Scientist: Our target, an anti-anti-sigma regulatory factor from Actinomadura, offers a mostly helical surface where greasy side chains lie among charged and polar ones. How can a minibinder cover the former while satisfying the latter?

The target sequence is MRTPFTTPSGISVKFSPRQTVLRLPAVFGLANYDDLRDCSRRLLDDGTPAMVLDLTGCEYCDPSTMEAILRLHIHVSEVDTPLSLRLPASGTVPRVCATTGVSRVVPVEETGADGPPTHLHGRFRR

The 63-residue starting binder is MSAKEIKEILKELMKENPSEAIREFLKFMIEALEKEEKEGEIDDETMEIFAFVIAAFIRILRQ

Colleague: Every structure and outcome here is computed, with no binding measurements behind it. Initially, the only steady contact is binder Met29 against target Thr100.

Scientist: The first round mutates the binder with A21M and E31A, in helix 2. Neither original residue steadily touches the target. What happens?

Colleague: The pair is expected to hurt badly, so the starting design stays. No reliable pose emerges to explain why.

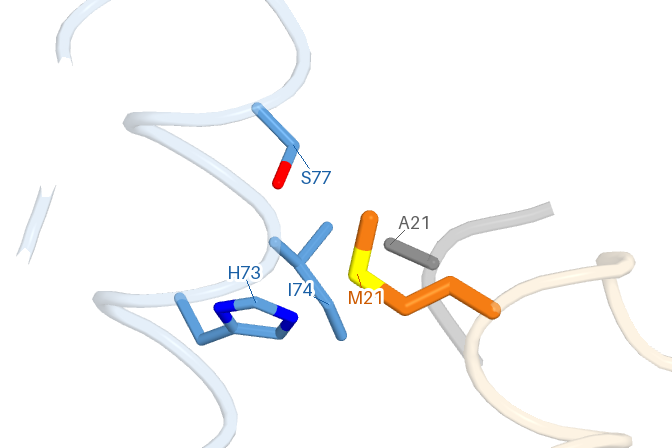
A21M near target His73, Ile74 and Ser77, with the old side chain gray, the new one orange and target residues blue. Only one of the repeated predictions is pictured each time, with dashes for its possible hydrogen bonds; the text goes by what most predictions agree on, which may be fewer bonds.

Scientist: What about F57I and Q63N? Phe57, in helix 3, grazes target Leu70, while the terminal Gln63 has no steady partner.

Colleague: Computed binding is essentially unchanged, and neither is kept. Ile57 also just grazes Leu70, and Asn63 stays free, although binder Glu37 now meets target Arg95.

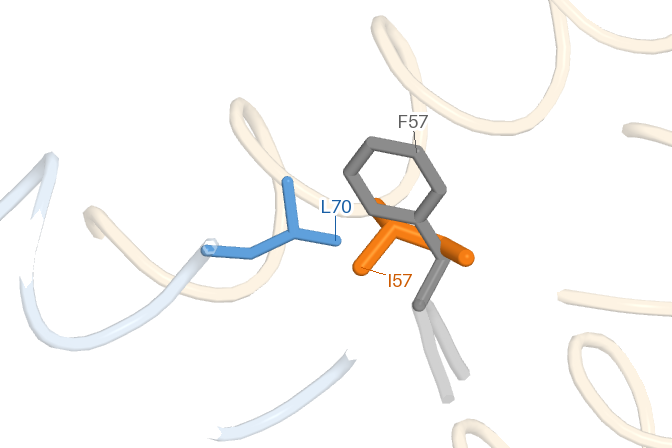
F57I beside target Leu70.

Scientist: And A56V with F57K? Ala56 lacks steady contact, and Phe57 has that light touch on target Leu70.

Colleague: This is a much poorer predicted binder, with no dependable pose. A charge beside leucine could be costly, but valine may contribute too.

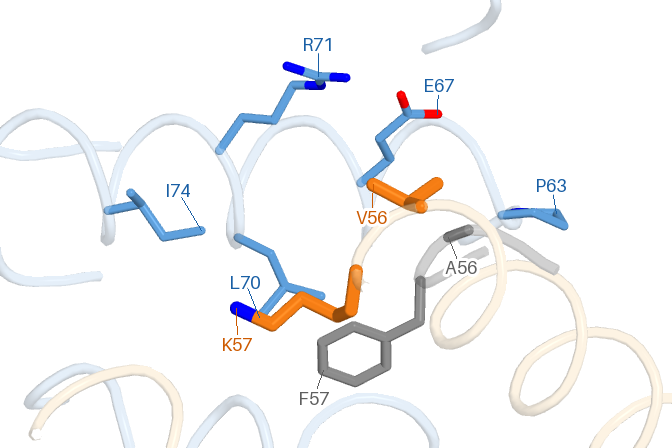
A56V and F57K near target Pro63, Glu67, Leu70 and Arg71.

Scientist: Next come I22T and I60D, replacing isoleucines in helices 2 and 3 that make no steady target contact.

Colleague: The modelled interface deteriorates sharply, and placement is uncertain. Both mutations add polarity, but their effects can't be separated.

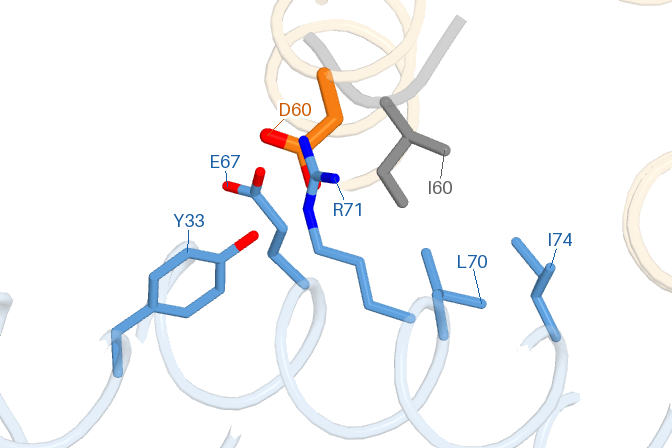
I60D, laid onto the earlier design's pose, near target Glu67, Leu70, Arg71 and Ile74.

Scientist: How do E45R and F52L fare? Both sit in helix 3, without steady partners.

Colleague: They are predicted to impair binding. Without a trustworthy pose, I can't blame either the reversed charge or the lost ring.

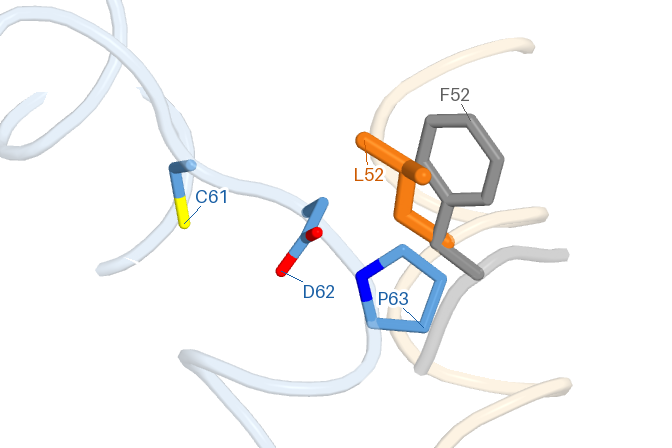
F52L near target Cys61, Asp62 and Pro63.

Scientist: F25Y adds just a hydroxyl to a helix 2 ring with no steady target contact. Does that matter?

Colleague: Computed binding goes down steeply, so the starting design still stands. The pose is unresolved, but the hydroxyl may land in greasy surroundings with no hydrogen-bond partner.

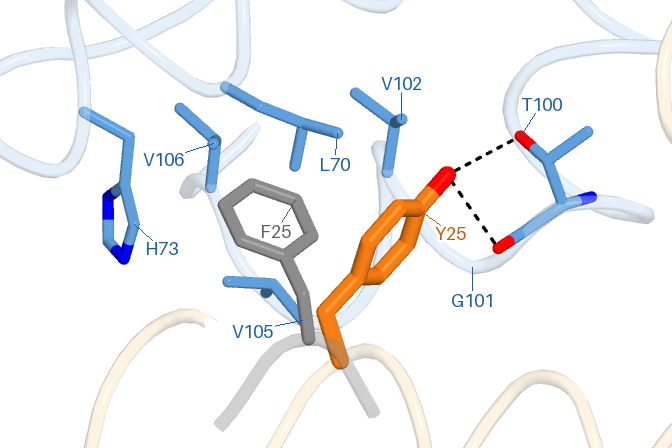
F25Y near target Leu70, His73, Val102, Val105 and Val106.

Scientist: F28A removes another helix 2 ring that lacks steady contact. The result?

Colleague: The modelled interface improves, making this the best design so far. The binder shifts, and Ala28 rests on target Gly101. Binder Phe25 reaches target Val106, while binder Ala32 and Phe50 meet target Thr100 and Thr99, respectively. Glycine has no side chain, so a small residue opposite probably lets the helix approach closely.

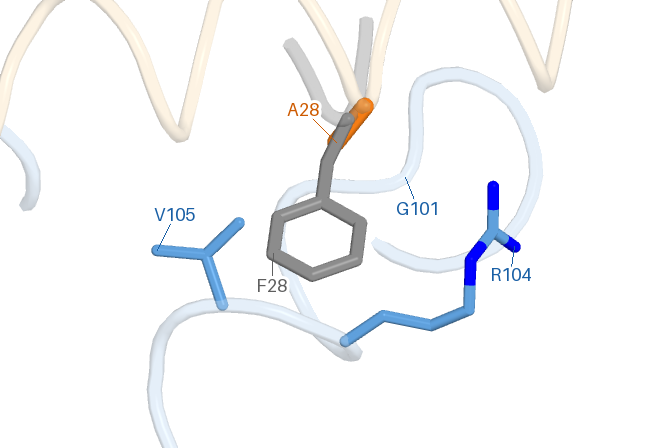
F28A near target Gly101, Arg104 and Val105.

Scientist: On that design, what about F52G and I60S? Phe52 now lies against target Asp62 and Pro63, and Ile60 against target Glu67, Leu70 and Arg71.

Colleague: Together they are expected to hurt greatly, and are dropped. No convincing pose remains. Both remove nonpolar surface, and glycine can also loosen a helix.

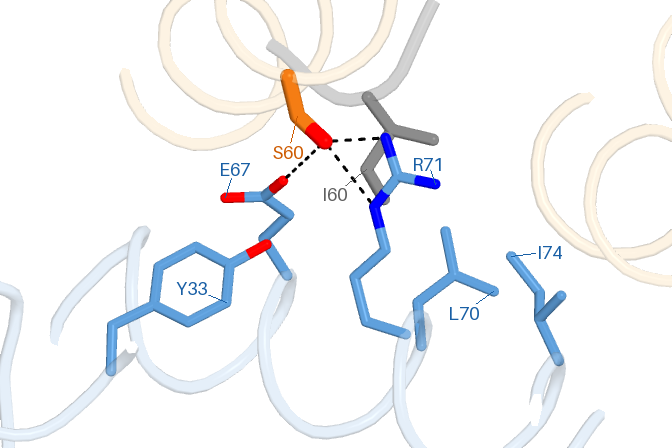
I60S near target Glu67, Leu70, Arg71 and Ile74.

Scientist: Consider A28R with R59L. Ala28 touches target Gly101, while Arg59 forms a salt bridge with target Glu67 and a backbone hydrogen bond to target Arg71.

Colleague: That gives a far poorer predicted binder, which can't be placed reliably. Arginine may crowd the close approach at 28, and leucine cannot form the salt bridge. Either could matter.

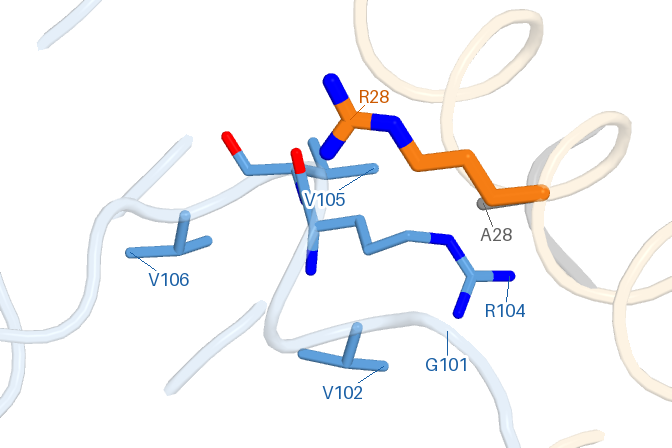
A28R, laid onto the earlier design's pose, near target Gly101, Arg104 and Val105.

Scientist: And F57H with R59A? Phe57 sits against target Leu70, and Arg59 pairs with target Glu67.

Colleague: Computed binding goes down, so we keep only F28A. The pose is uncertain, though a more polar ring and a missing positive charge are both plausible costs.

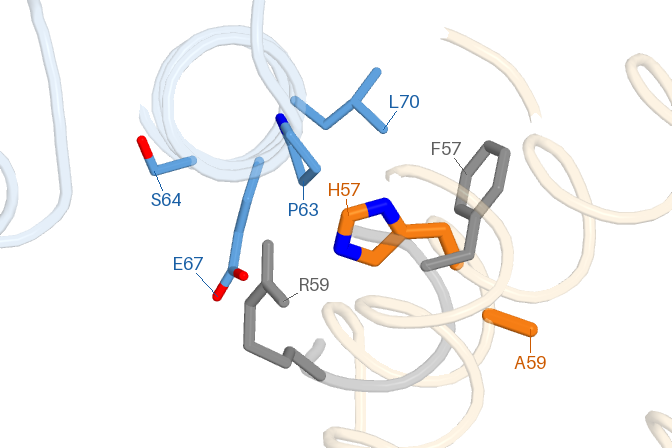
F57H and R59A near target Pro63, Glu67 and Leu70.

Scientist: This round pairs I22A with I60S. Ile22 contacts target Ile74, and Ile60 contacts target Glu67, Leu70 and Arg71.

Colleague: The pair is predicted to improve binding greatly, and both mutations join the best design so far. Ala22 only brushes Ile74, while Ser60 still meets Leu70 and Arg71. Binder Phe52 gains target Met66, and binder Gln63 reaches target Tyr33. Less bulk may let the helices settle better, though neither mutation earns the credit alone. Since serine is acceptable here, F52G becomes the likelier culprit in the earlier pairing.

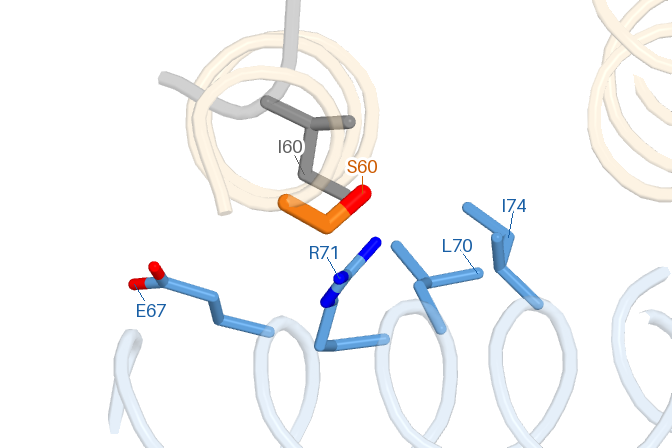
I60S near target Glu67, Leu70, Arg71 and Ile74.

Scientist: What does F57I do alone, now that Phe57 rests against target Leu70?

Colleague: It is expected to hurt, and isn't kept. Ile57 still contacts Leu70, but binder Gln63 loses target Tyr33. The ring's shape may matter more in this pose than at the start, when it hardly reached the target.

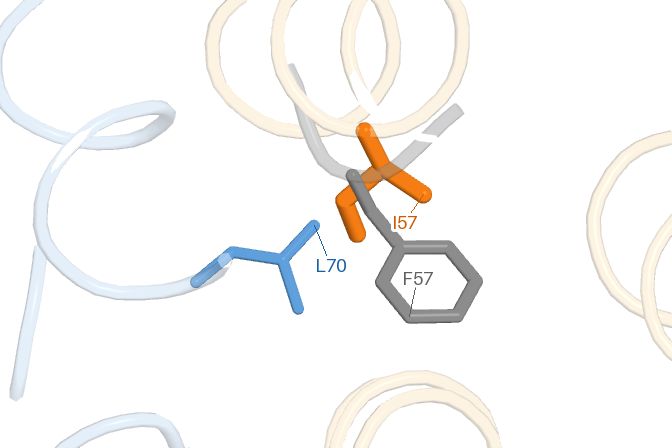
F57I beside target Leu70.

Scientist: Then A32N and E36F, in helix 2? Ala32 lies on target Thr100, and Glu36 skims target Thr99.

Colleague: This is a better predicted binder, and both carry forward. Asn32 keeps the Thr100 contact and hydrogen-bonds to the target's Arg104 and its backbone at Ala98 and Thr99. Phe36 settles against Thr99. The amide probably satisfies exposed polar groups while the ring covers threonine's methyl, but their shares are unknown.

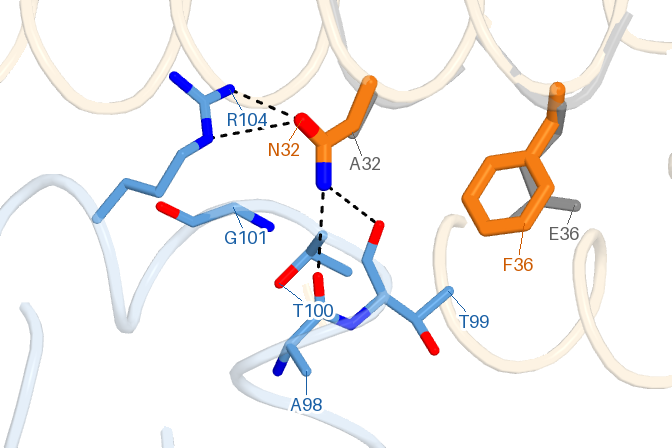
A32N and E36F near target Ala98, Thr99, Thr100 and Arg104.

Scientist: How about F25W and E45K? Phe25 nestles among target Leu70, His73, Val102, Val105 and Val106, and Glu45 forms a salt bridge with target Arg95.

Colleague: The modelled interface deteriorates severely, and both are discarded. Trp25 reaches target Met66, Ile69 and the Thr100 backbone, but leaves His73 and Val106. Lys45 scarcely touches Arg95, whose charge it now shares. Binder Ala21 gains His73, yet hydrogen bonds from binder Glu24 to His73 and binder Ala28 to target Arg104 disappear. The larger ring may displace the helix, and charge repulsion could add to the cost.

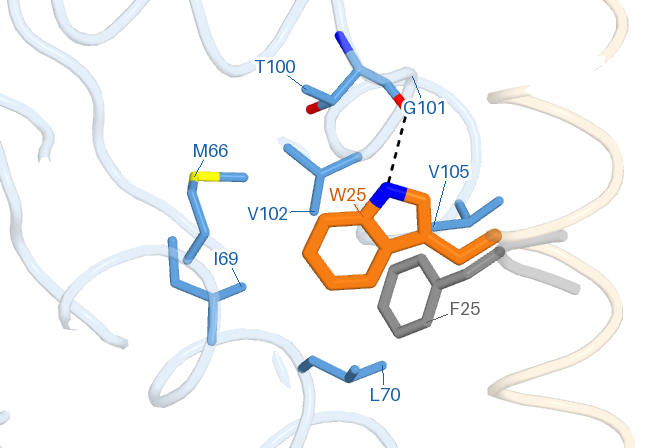
F25W near target Met66, Ile69, Leu70, Thr100, Val102 and Val105.

Scientist: What of E24A with R59Y? Glu24 hydrogen-bonds to target His73 and touches target Val105, while Arg59 has its salt bridge with target Glu67.

Colleague: Computed binding falls a long way, so neither stays. Ala24 still touches Val105, Tyr59 lies against Glu67, and binder Ala56 gains target Pro63. But the hydrogen bond and salt bridge are gone, suggesting that mere contact cannot replace them.

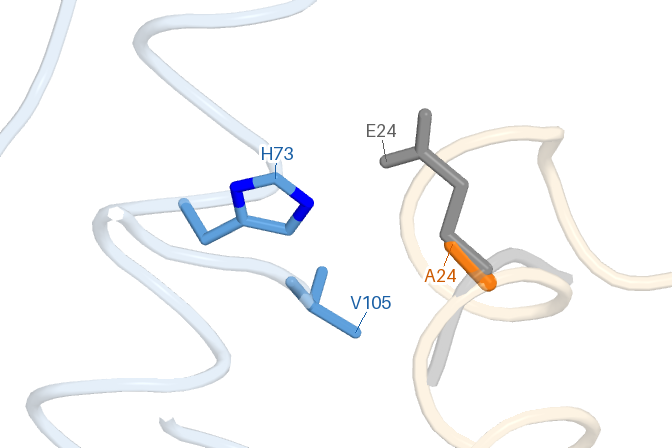
E24A near target His73 and Val105.

Scientist: Now M29I and V53T. Both original residues contact target Thr100, and Val53 also touches target Met66.

Colleague: They are predicted to impair binding heavily, and are set aside. Ile29 hardly reaches Thr100, and Thr53 keeps it but loses Met66. Binder Ser60 also leaves target Leu70, and gains elsewhere don't compensate. Shorter reach at 29 and added polarity at 53 may both loosen the nonpolar center.

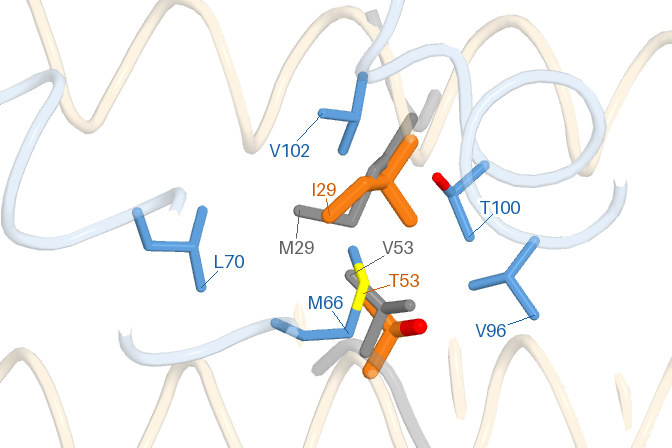
V53T and M29I near target Met66, Leu70, Val96, Thr100 and Val102.

Scientist: And M29I with K4E? Met29 rests on target Thr100, while Lys4, in helix 1, has no steady target contact.

Colleague: The result is a much poorer predicted binder. Glu4 stays out of contact, Ile29 again only grazes Thr100, and binder Glu24 loses target Val105. The repeat suggests that branched isoleucine can't match methionine's flexible reach, although M29I is never tested alone.

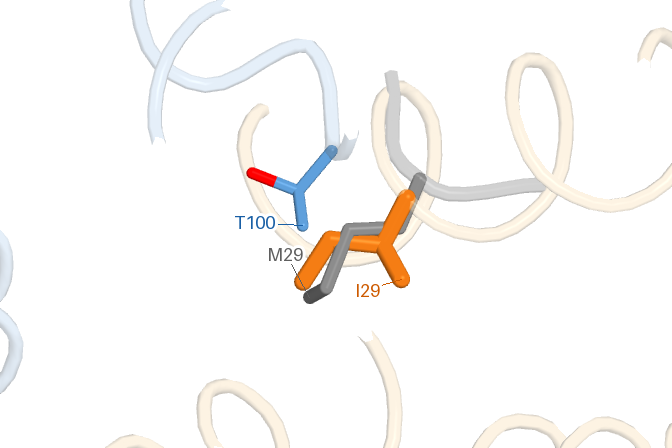
M29I beside target Thr100.

Scientist: Which design comes out best overall?

Colleague: The one carrying I22A, F28A, A32N, E36F and I60S. It is a far better predicted binder than the start, with a confidently modelled interface.

Its sequence is MSAKEIKEILKELMKENPSEAAREFLKAMIENLEKFEKEGEIDDETMEIFAFVIAAFIRSLRQ

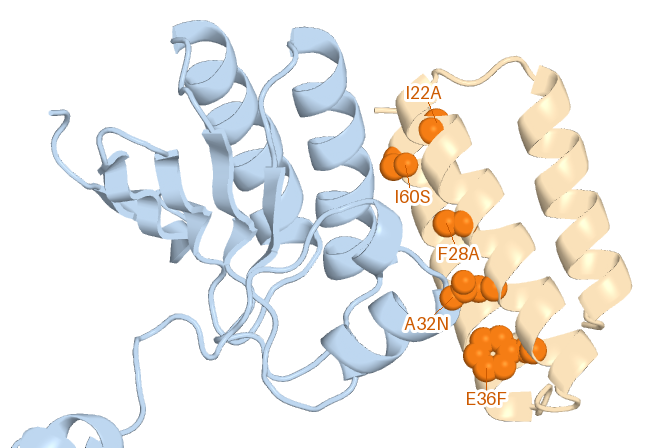
The final complex, with the target pale blue, the binder pale orange and side chains that differ from the start as orange spheres.

Scientist: So what does this target want from a binder?

Colleague: The predictions favor a nonpolar center supplied by helices 2 and 3. Binder Phe25 fits among target Leu70, Val102, Val105 and Val106, and binder Met29 and Val53 cover target Thr100. The binder's Phe36 and Phe50 lie on target Thr99, its Phe52 on target Pro63 and Met66, and its Phe57 on target Leu70. Small side chains are favored at binder position 28, opposite target Gly101, and jointly at 22 and 60.

Around that center, the modelled partners are polar: binder Glu24 with target His73, Glu45 with target Arg95, Arg59 with target Glu67, and Glu31 and Asn32 with target Arg104, the asparagine also reaching the target's backbone. The predictions argue against tyrosine at 25 and isoleucine at 57. Less certainly, because these mutations come in pairs, they disfavor tryptophan at 25, arginine at 28, isoleucine at 29, smaller residues at 52, threonine at 53, and removing or reversing the paired charges.